Student: The target is an S-protein homolog from Linum: MTRSKPAVSQAKLLVTVTLATILFMARPTIQRTACVRNDLSDRILIVHCRSADDNLHAHLLDVKANISWSFNDNSELVRLTFFRCRLAVEDKRLSFNAYYQGTDIGGYDIEWSVRDDGVYLVTGDGNVESSPRQEWN

The starting nanobody, numbered sequentially along its chain, is: QVKLEESGGGLVQAGGSLRLSCAASGRTFSTLIMGWFRQTPGKERELVAAIGRSGRSTHYADSVKGRFTISRDNAKSTVYLQMNSLKPEDTAVYYCAALTDNLIWDYWGPGTQVTVSS

Backbone model:
């Protein structure tokens, strides 16, 4: 298991309501997790993921190993949180968007399965999508 | 820039052991994925073993699993290959190599000869 630095956004919120039952609300920081797993049949995977604020550096993953990292969305709308990963298997290369705030790959727990024919998104029920989101070139 | 230099090669009888070392200088060693490759005449270099930045993740070619151990000492900027139970088929020039965030083995040592006699 590898550890990584999250992208940090701060939520700021103060709402004051004067009633008999008053709730002080602070805007929560949304914490997310992304994961890339080597599901290749018999080869190592080298993976480098990064965002504008965080470089996770290259990691060597044997079969069934993964890299995972936690982060928060940026609070600045002009700098949406975005992680892109580059993959290498022997001479083959592949790049894909591992997380993009506000899209279908912008969930709370994003898991990617790297397979012999490409990179697959794992759905929330643990099933792998029927087609790869990105094929090896 | 990274400069790599291997040492510890030589002649050994089958069944014997050798320990290769690779000293790295220049770039921060702890950011590098390190590997040992070997090459016999007329063949392409093959990956023998690789080790991740922290030393926790490793990989071995099937032909050397259980006999070779890759390790690293980040404080000394050195990667090692312990080769046990050597066979004549292990005879080759062994190269230390480094891979950076561009995911290419860009840096190579000059190589060290390992010869295993029967």

Tutor: Every structure and outcome here is a computed prediction, with nothing measured in a lab.

Student: Is the T58S+L103N variant predicted to enhance binding to the target?

Tutor: No, predicted binding drops, so the starting sequence remains the working design. The binder's L103, in CDR3, rests against target H48, R86, L87 and A88. The polar asparagine instead hydrogen-bonds to target H59 and the A58 backbone, with the nanobody docked differently. Binder position 58, in CDR2, only grazes the target either way. Losing the leucine's packing may matter, but the two edits can't be separated here.

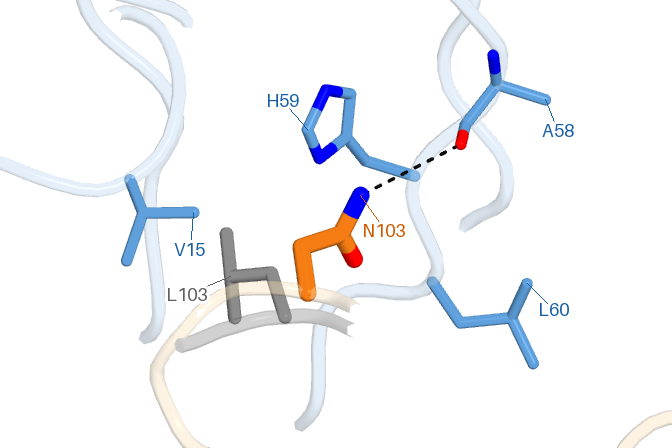
L103N near target V15, A58, H59 and L60, with the old binder overlaid on the new pose, the old side chain gray, the new one orange and target residues blue. Each close-up shows one of several predicted models, with close polar atoms joined by dashes; some don't hold up in repeat predictions, and the text doesn't count them.

Student: With S57I, would you expect a stronger or weaker binder?

Tutor: Weaker, by prediction, so serine stays. This CDR2 residue hydrogen-bonds to the backbone of target L60. Isoleucine still leans on L60 but has no hydroxyl to make that bond, a likely reason for the decline. The binder's D101 also loses its backbone bond to target R86.

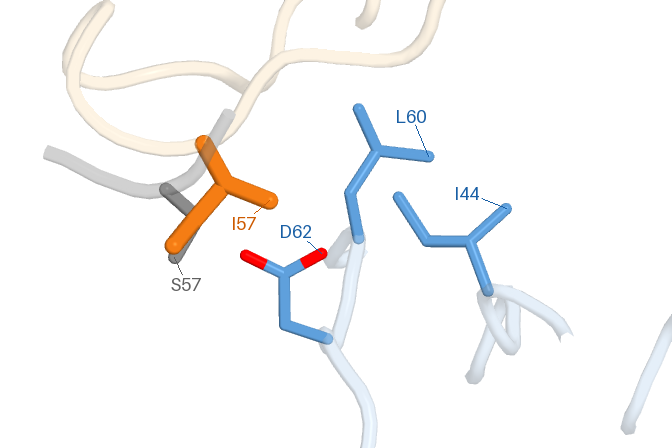
S57I beside target I44, L60 and D62.

Student: Tell me whether I33L+S57L affects binding.

Tutor: It seems to: modelled binding weakens sharply, and both edits are dropped. The binder's I33, in CDR1, nestles against target A58, H59 and L60. The variant can't be placed reliably, so its contacts are unknown. Leucine at 57 lacks the serine's hydroxyl, and at 33 it branches differently from isoleucine; either could contribute.

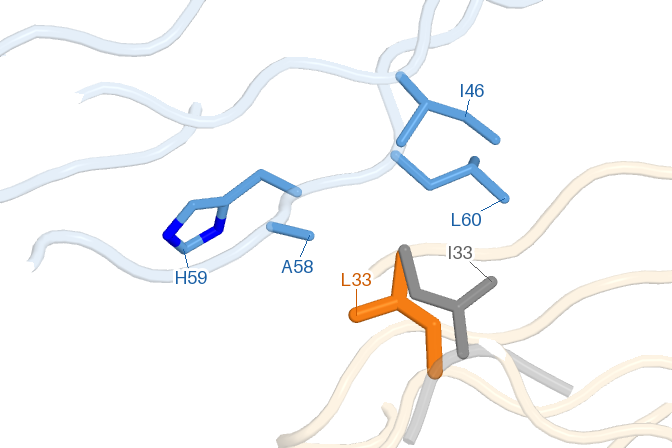
I33L with target I46, A58, H59 and L60.

Student: Is N102S likely to hurt the interaction?

Tutor: No, it is predicted to help, and it joins the working design. Both asparagine and the smaller serine only brush target R86 from CDR3, and the neighbouring binder residue D101 loses a backbone hydrogen bond to target H48. The contacts don't explain the gain.

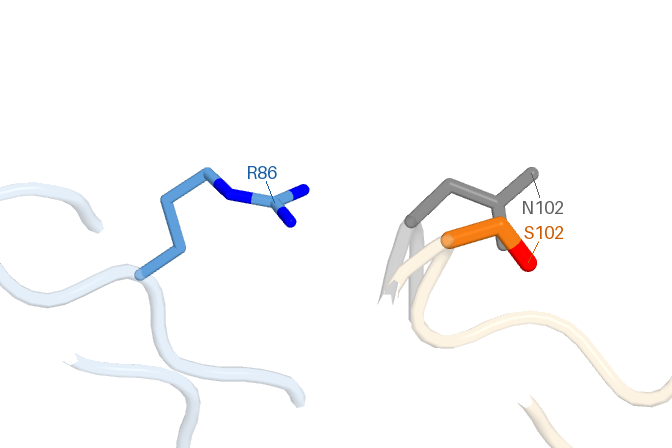
N102S next to target R86.

Student: Choose one label for R53Y+L99G: beneficial, detrimental or neutral.

Tutor: Strongly detrimental in the prediction, so neither is kept. The binder's R53, in CDR2, lies against target H57, and its L99, in CDR3, against target I46. No dependable arrangement emerges for the variant. Glycine removes a hydrophobic side chain and can loosen a loop, while tyrosine replaces a flexible, charged chain with a rigid ring, so there are two suspects.

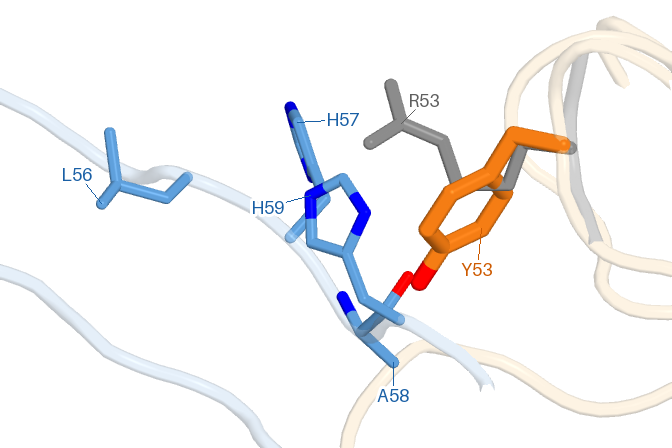
R53Y, with the variant overlaid on the earlier pose, near target L56, H57, A58 and H59.

Student: Is binding diminished in the L99V+T100D variant?

Tutor: No, computed binding is enhanced, and both CDR3 edits carry forward. Valine preserves the hydrophobic contact with target I46, while aspartate, like threonine, merely skims target A58. The binder's A50 now meets target L60, and its D101 loses a hydrogen bond to target N55. The shorter valine may let the surfaces settle together, but neither edit is tested alone.

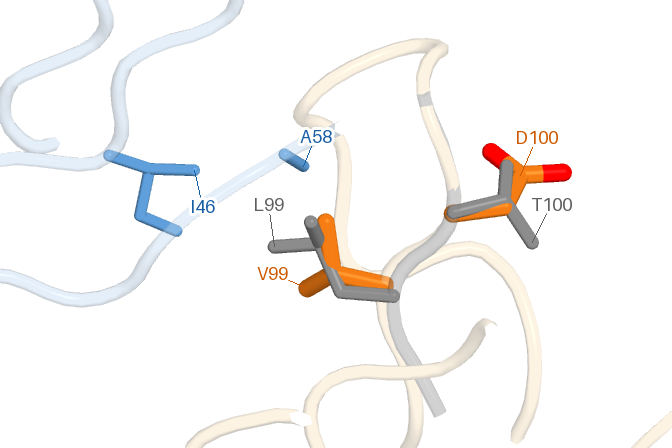
L99V+T100D with target I46 and A58.

Student: Does D100R+S102R enhance binding?

Tutor: No, it greatly reduces predicted binding and is discarded. Both binder positions begin with only faint contacts. In the variant the nanobody sits differently, with its R102 against target H57 and H59 and its R100 lacking a consistent partner. Removing a negative charge and adding two bulky positive ones may suit a loop near target R86 poorly.

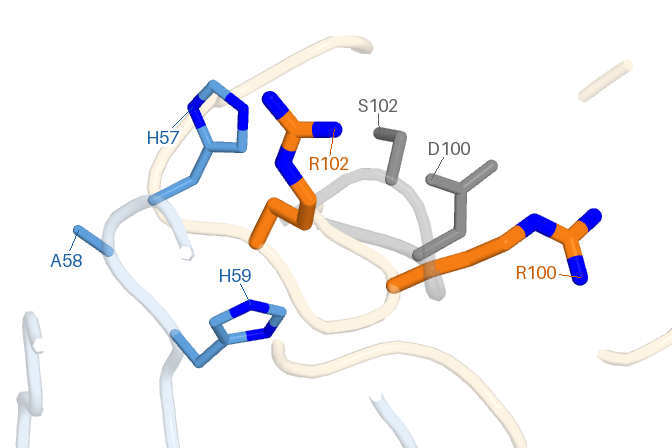
D100R+S102R near target H57, A58 and H59, with the old binder overlaid on the new pose.

Student: Would you call T28S a stronger or weaker binder?

Tutor: Neither; predicted binding is comparable, and the working design keeps threonine. Neither residue at this CDR1 position holds a contact with the target, so exchanging one small hydroxyl side chain for another plausibly changes little.

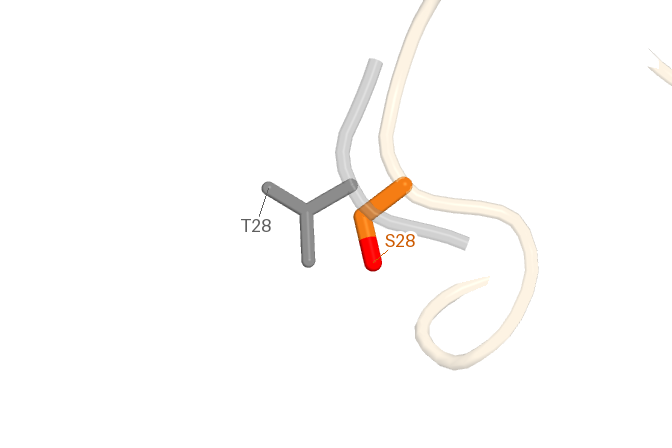
T28S, with no target residue near enough to draw.

Student: Tell me whether R53I+D101I affects binding.

Tutor: It appears to: computed binding weakens, so the pair is set aside. From CDR3, the binder's D101 touches target H48 and hydrogen-bonds to target H57 and the A58 backbone. Isoleucine retains only the bond from its own backbone to target R86. The binder's R53 at this point bonds to target H59 and the backbones of L56 and A58, whereas I53 just rests on target H59. New packing elsewhere apparently can't make up for the lost polar contacts.

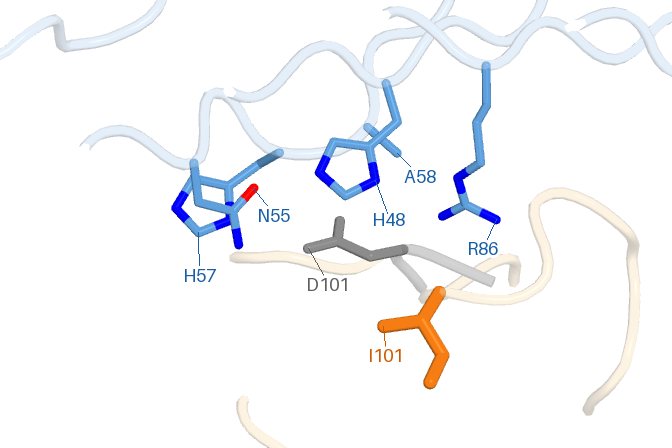
D101I among target H48, N55, H57, A58 and R86.

Student: Is A50P+T58S likely to hurt the interaction?

Tutor: Yes, it is expected to hurt badly, and both CDR2 edits are rejected. Proline keeps alanine's contact with target L60 and adds I44, while serine settles against target D62. However, the binder's H59 loses its packing and hydrogen bond with D62, and its R53 loses the bond to target A58. Proline may distort the backbone, though T58S appears in two unfavourable pairs and can't be cleared.

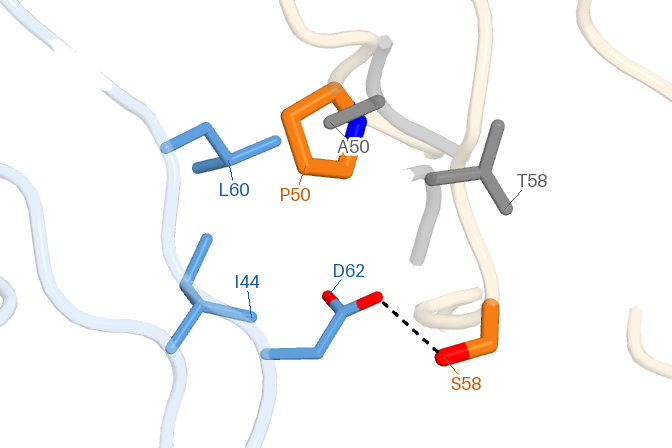
A50P+T58S with target I44, L60 and D62.

Student: Which label fits G55P+R56G: beneficial, detrimental or neutral?

Tutor: Beneficial, as modelled, and both enter the working design. Neither CDR2 position engages the target consistently, before or after. Elsewhere, the binder's I33 and L103 both reach target I46 and its D101 regains the bond to target N55, while its R53 gives up bonds to target A58 and H59. Proline followed by glycine often favours a tight turn, so the benefit may come indirectly through loop shape.

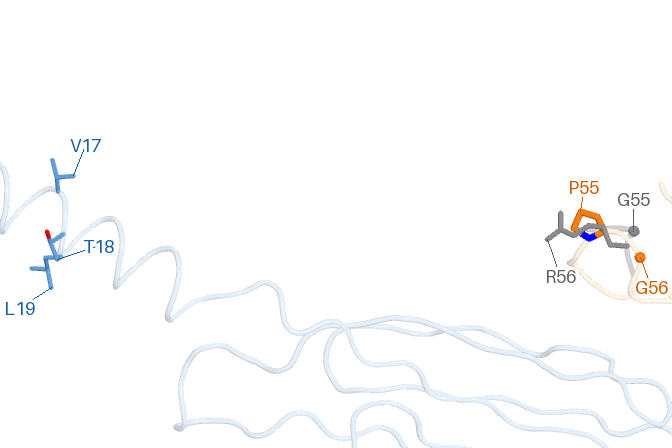
G55P+R56G with target V17, T18 and L19.

Student: Is binding diminished with I33L+H59S?

Tutor: Yes, predicted binding is greatly diminished, so the working design stands. Leucine touches the same target residues as isoleucine. The binder's H59, in CDR2, spans target I44 and D62; serine still bonds to D62 but no longer reaches I44. Losing the ring may be costly. Yet both steps containing I33L fare very poorly, so a subtler mismatch in shape is also possible.

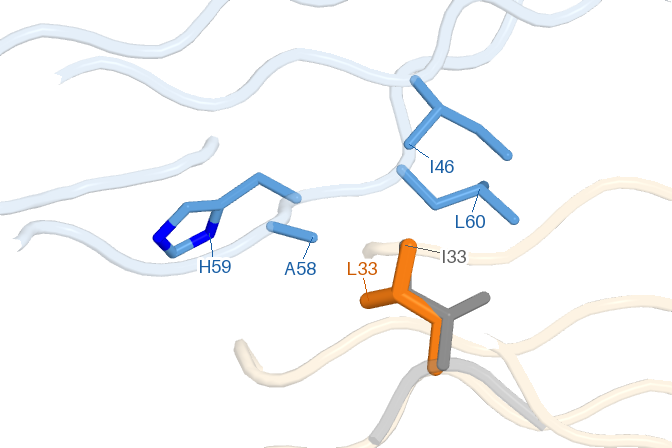
I33L beside target I46, A58, H59 and L60.

Student: Does S57A+D100Y enhance binding?

Tutor: No, modelled binding falls steeply, and neither edit stays. Alanine loses the hydrogen bond to the backbone of target L60, while tyrosine, like aspartate, hardly meets target A58. Every replacement of binder S57 so far removes the hydroxyl and accompanies a decline, which suggests that bond matters, though the bulky tyrosine may add to the cost.

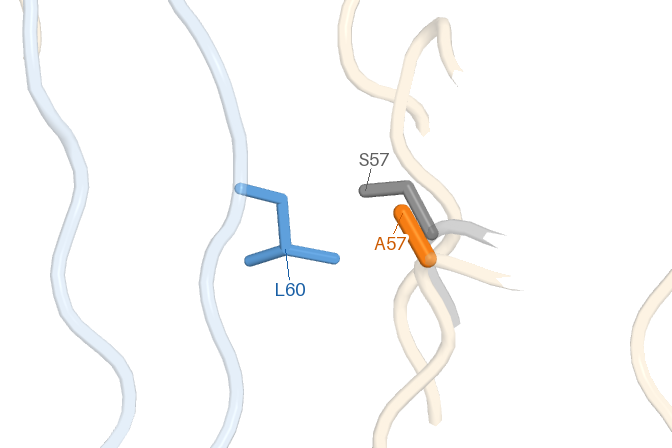
S57A next to target L60.

Student: Would R53N+L103A make a stronger or weaker binder?

Tutor: Neither; the prediction is about the same, so the working design is unchanged. Alanine surrenders the leucine's broad packing and only grazes target I46 and A88. Asparagine trades arginine's contacts with target L56 and H57 for hydrogen bonds to target H59 and the A58 backbone, and the binder's D101 gains a backbone bond to target H48. Gains may offset losses, or the leucine may matter less than its contacts suggest.

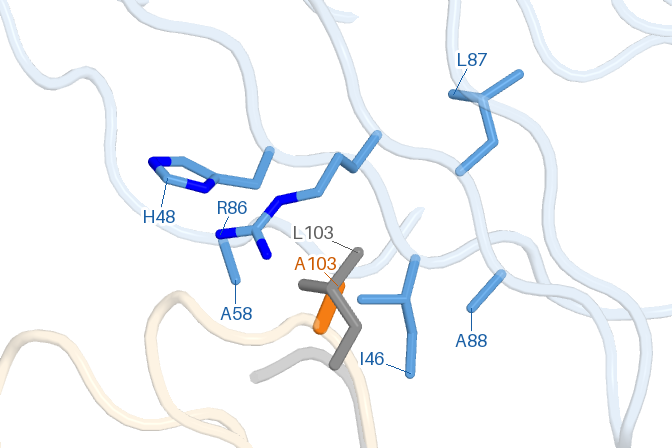
L103A among target I46, H48, A58, R86, L87 and A88.

Student: Tell me whether R53W+D101T affects binding.

Tutor: It seems to: predicted binding weakens, and the pair is not adopted. Tryptophan lies against target H57 and H59 and bonds to the A58 backbone. Threonine loses aspartate's bonds to target N55, H57 and A58, keeping only the backbone link to R86. This echoes D101I and points to the carboxylate, although both steps also alter binder position 53.

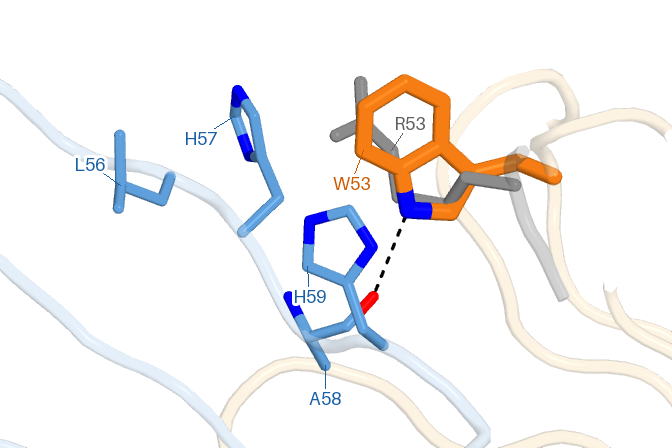
R53W with target L56, H57, A58 and H59.

Student: Which design comes out best overall?

Tutor: The one carrying G55P+R56G+L99V+T100D+N102S. It is predicted to bind far better than the start, with a confidently modelled interface: QVKLEESGGGLVQAGGSLRLSCAASGRTFSTLIMGWFRQTPGKERELVAAIGRSPGSTHYADSVKGRFTISRDNAKSTVYLQMNSLKPEDTAVYYCAAVDDSLIWDYWGPGTQVTVSS

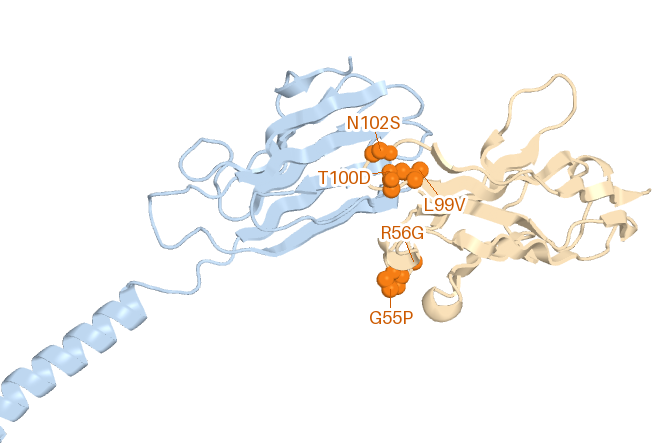
The whole final complex, with the target pale blue, the binder pale orange and the side chains that differ from the start as orange spheres.

Student: What does this target want from a binder?

Tutor: The predictions favour hydrophobic packing on its strands, supported by well-placed hydrogen bonds. For packing, the binder uses I33 over target I46, A58, H59 and L60, a small A50 against target L60, and a compact V99 on target I46. Its L103 covers target I46, H48 and R86 through A88.

For hydrogen bonds, they favour binder serine at 57 for the target's L60 backbone, histidine at 59 for target D62, and aspartate at 101 for the target loop bearing N55, H57 and A58. The binder's R53 also meets that loop, though asparagine there with alanine at 103 does comparably. The favoured design also has proline and glycine at 55 and 56, aspartate at 100 and serine at 102, despite their scant contact.

They argue against losing the hydroxyl at binder position 57 or the carboxylate at 101, and against arginines at 100 and 102 together. I33L, A50P, R53Y, T58S, H59S, L99G, D100Y and L103N also warrant caution, though each is seen only alongside another edit.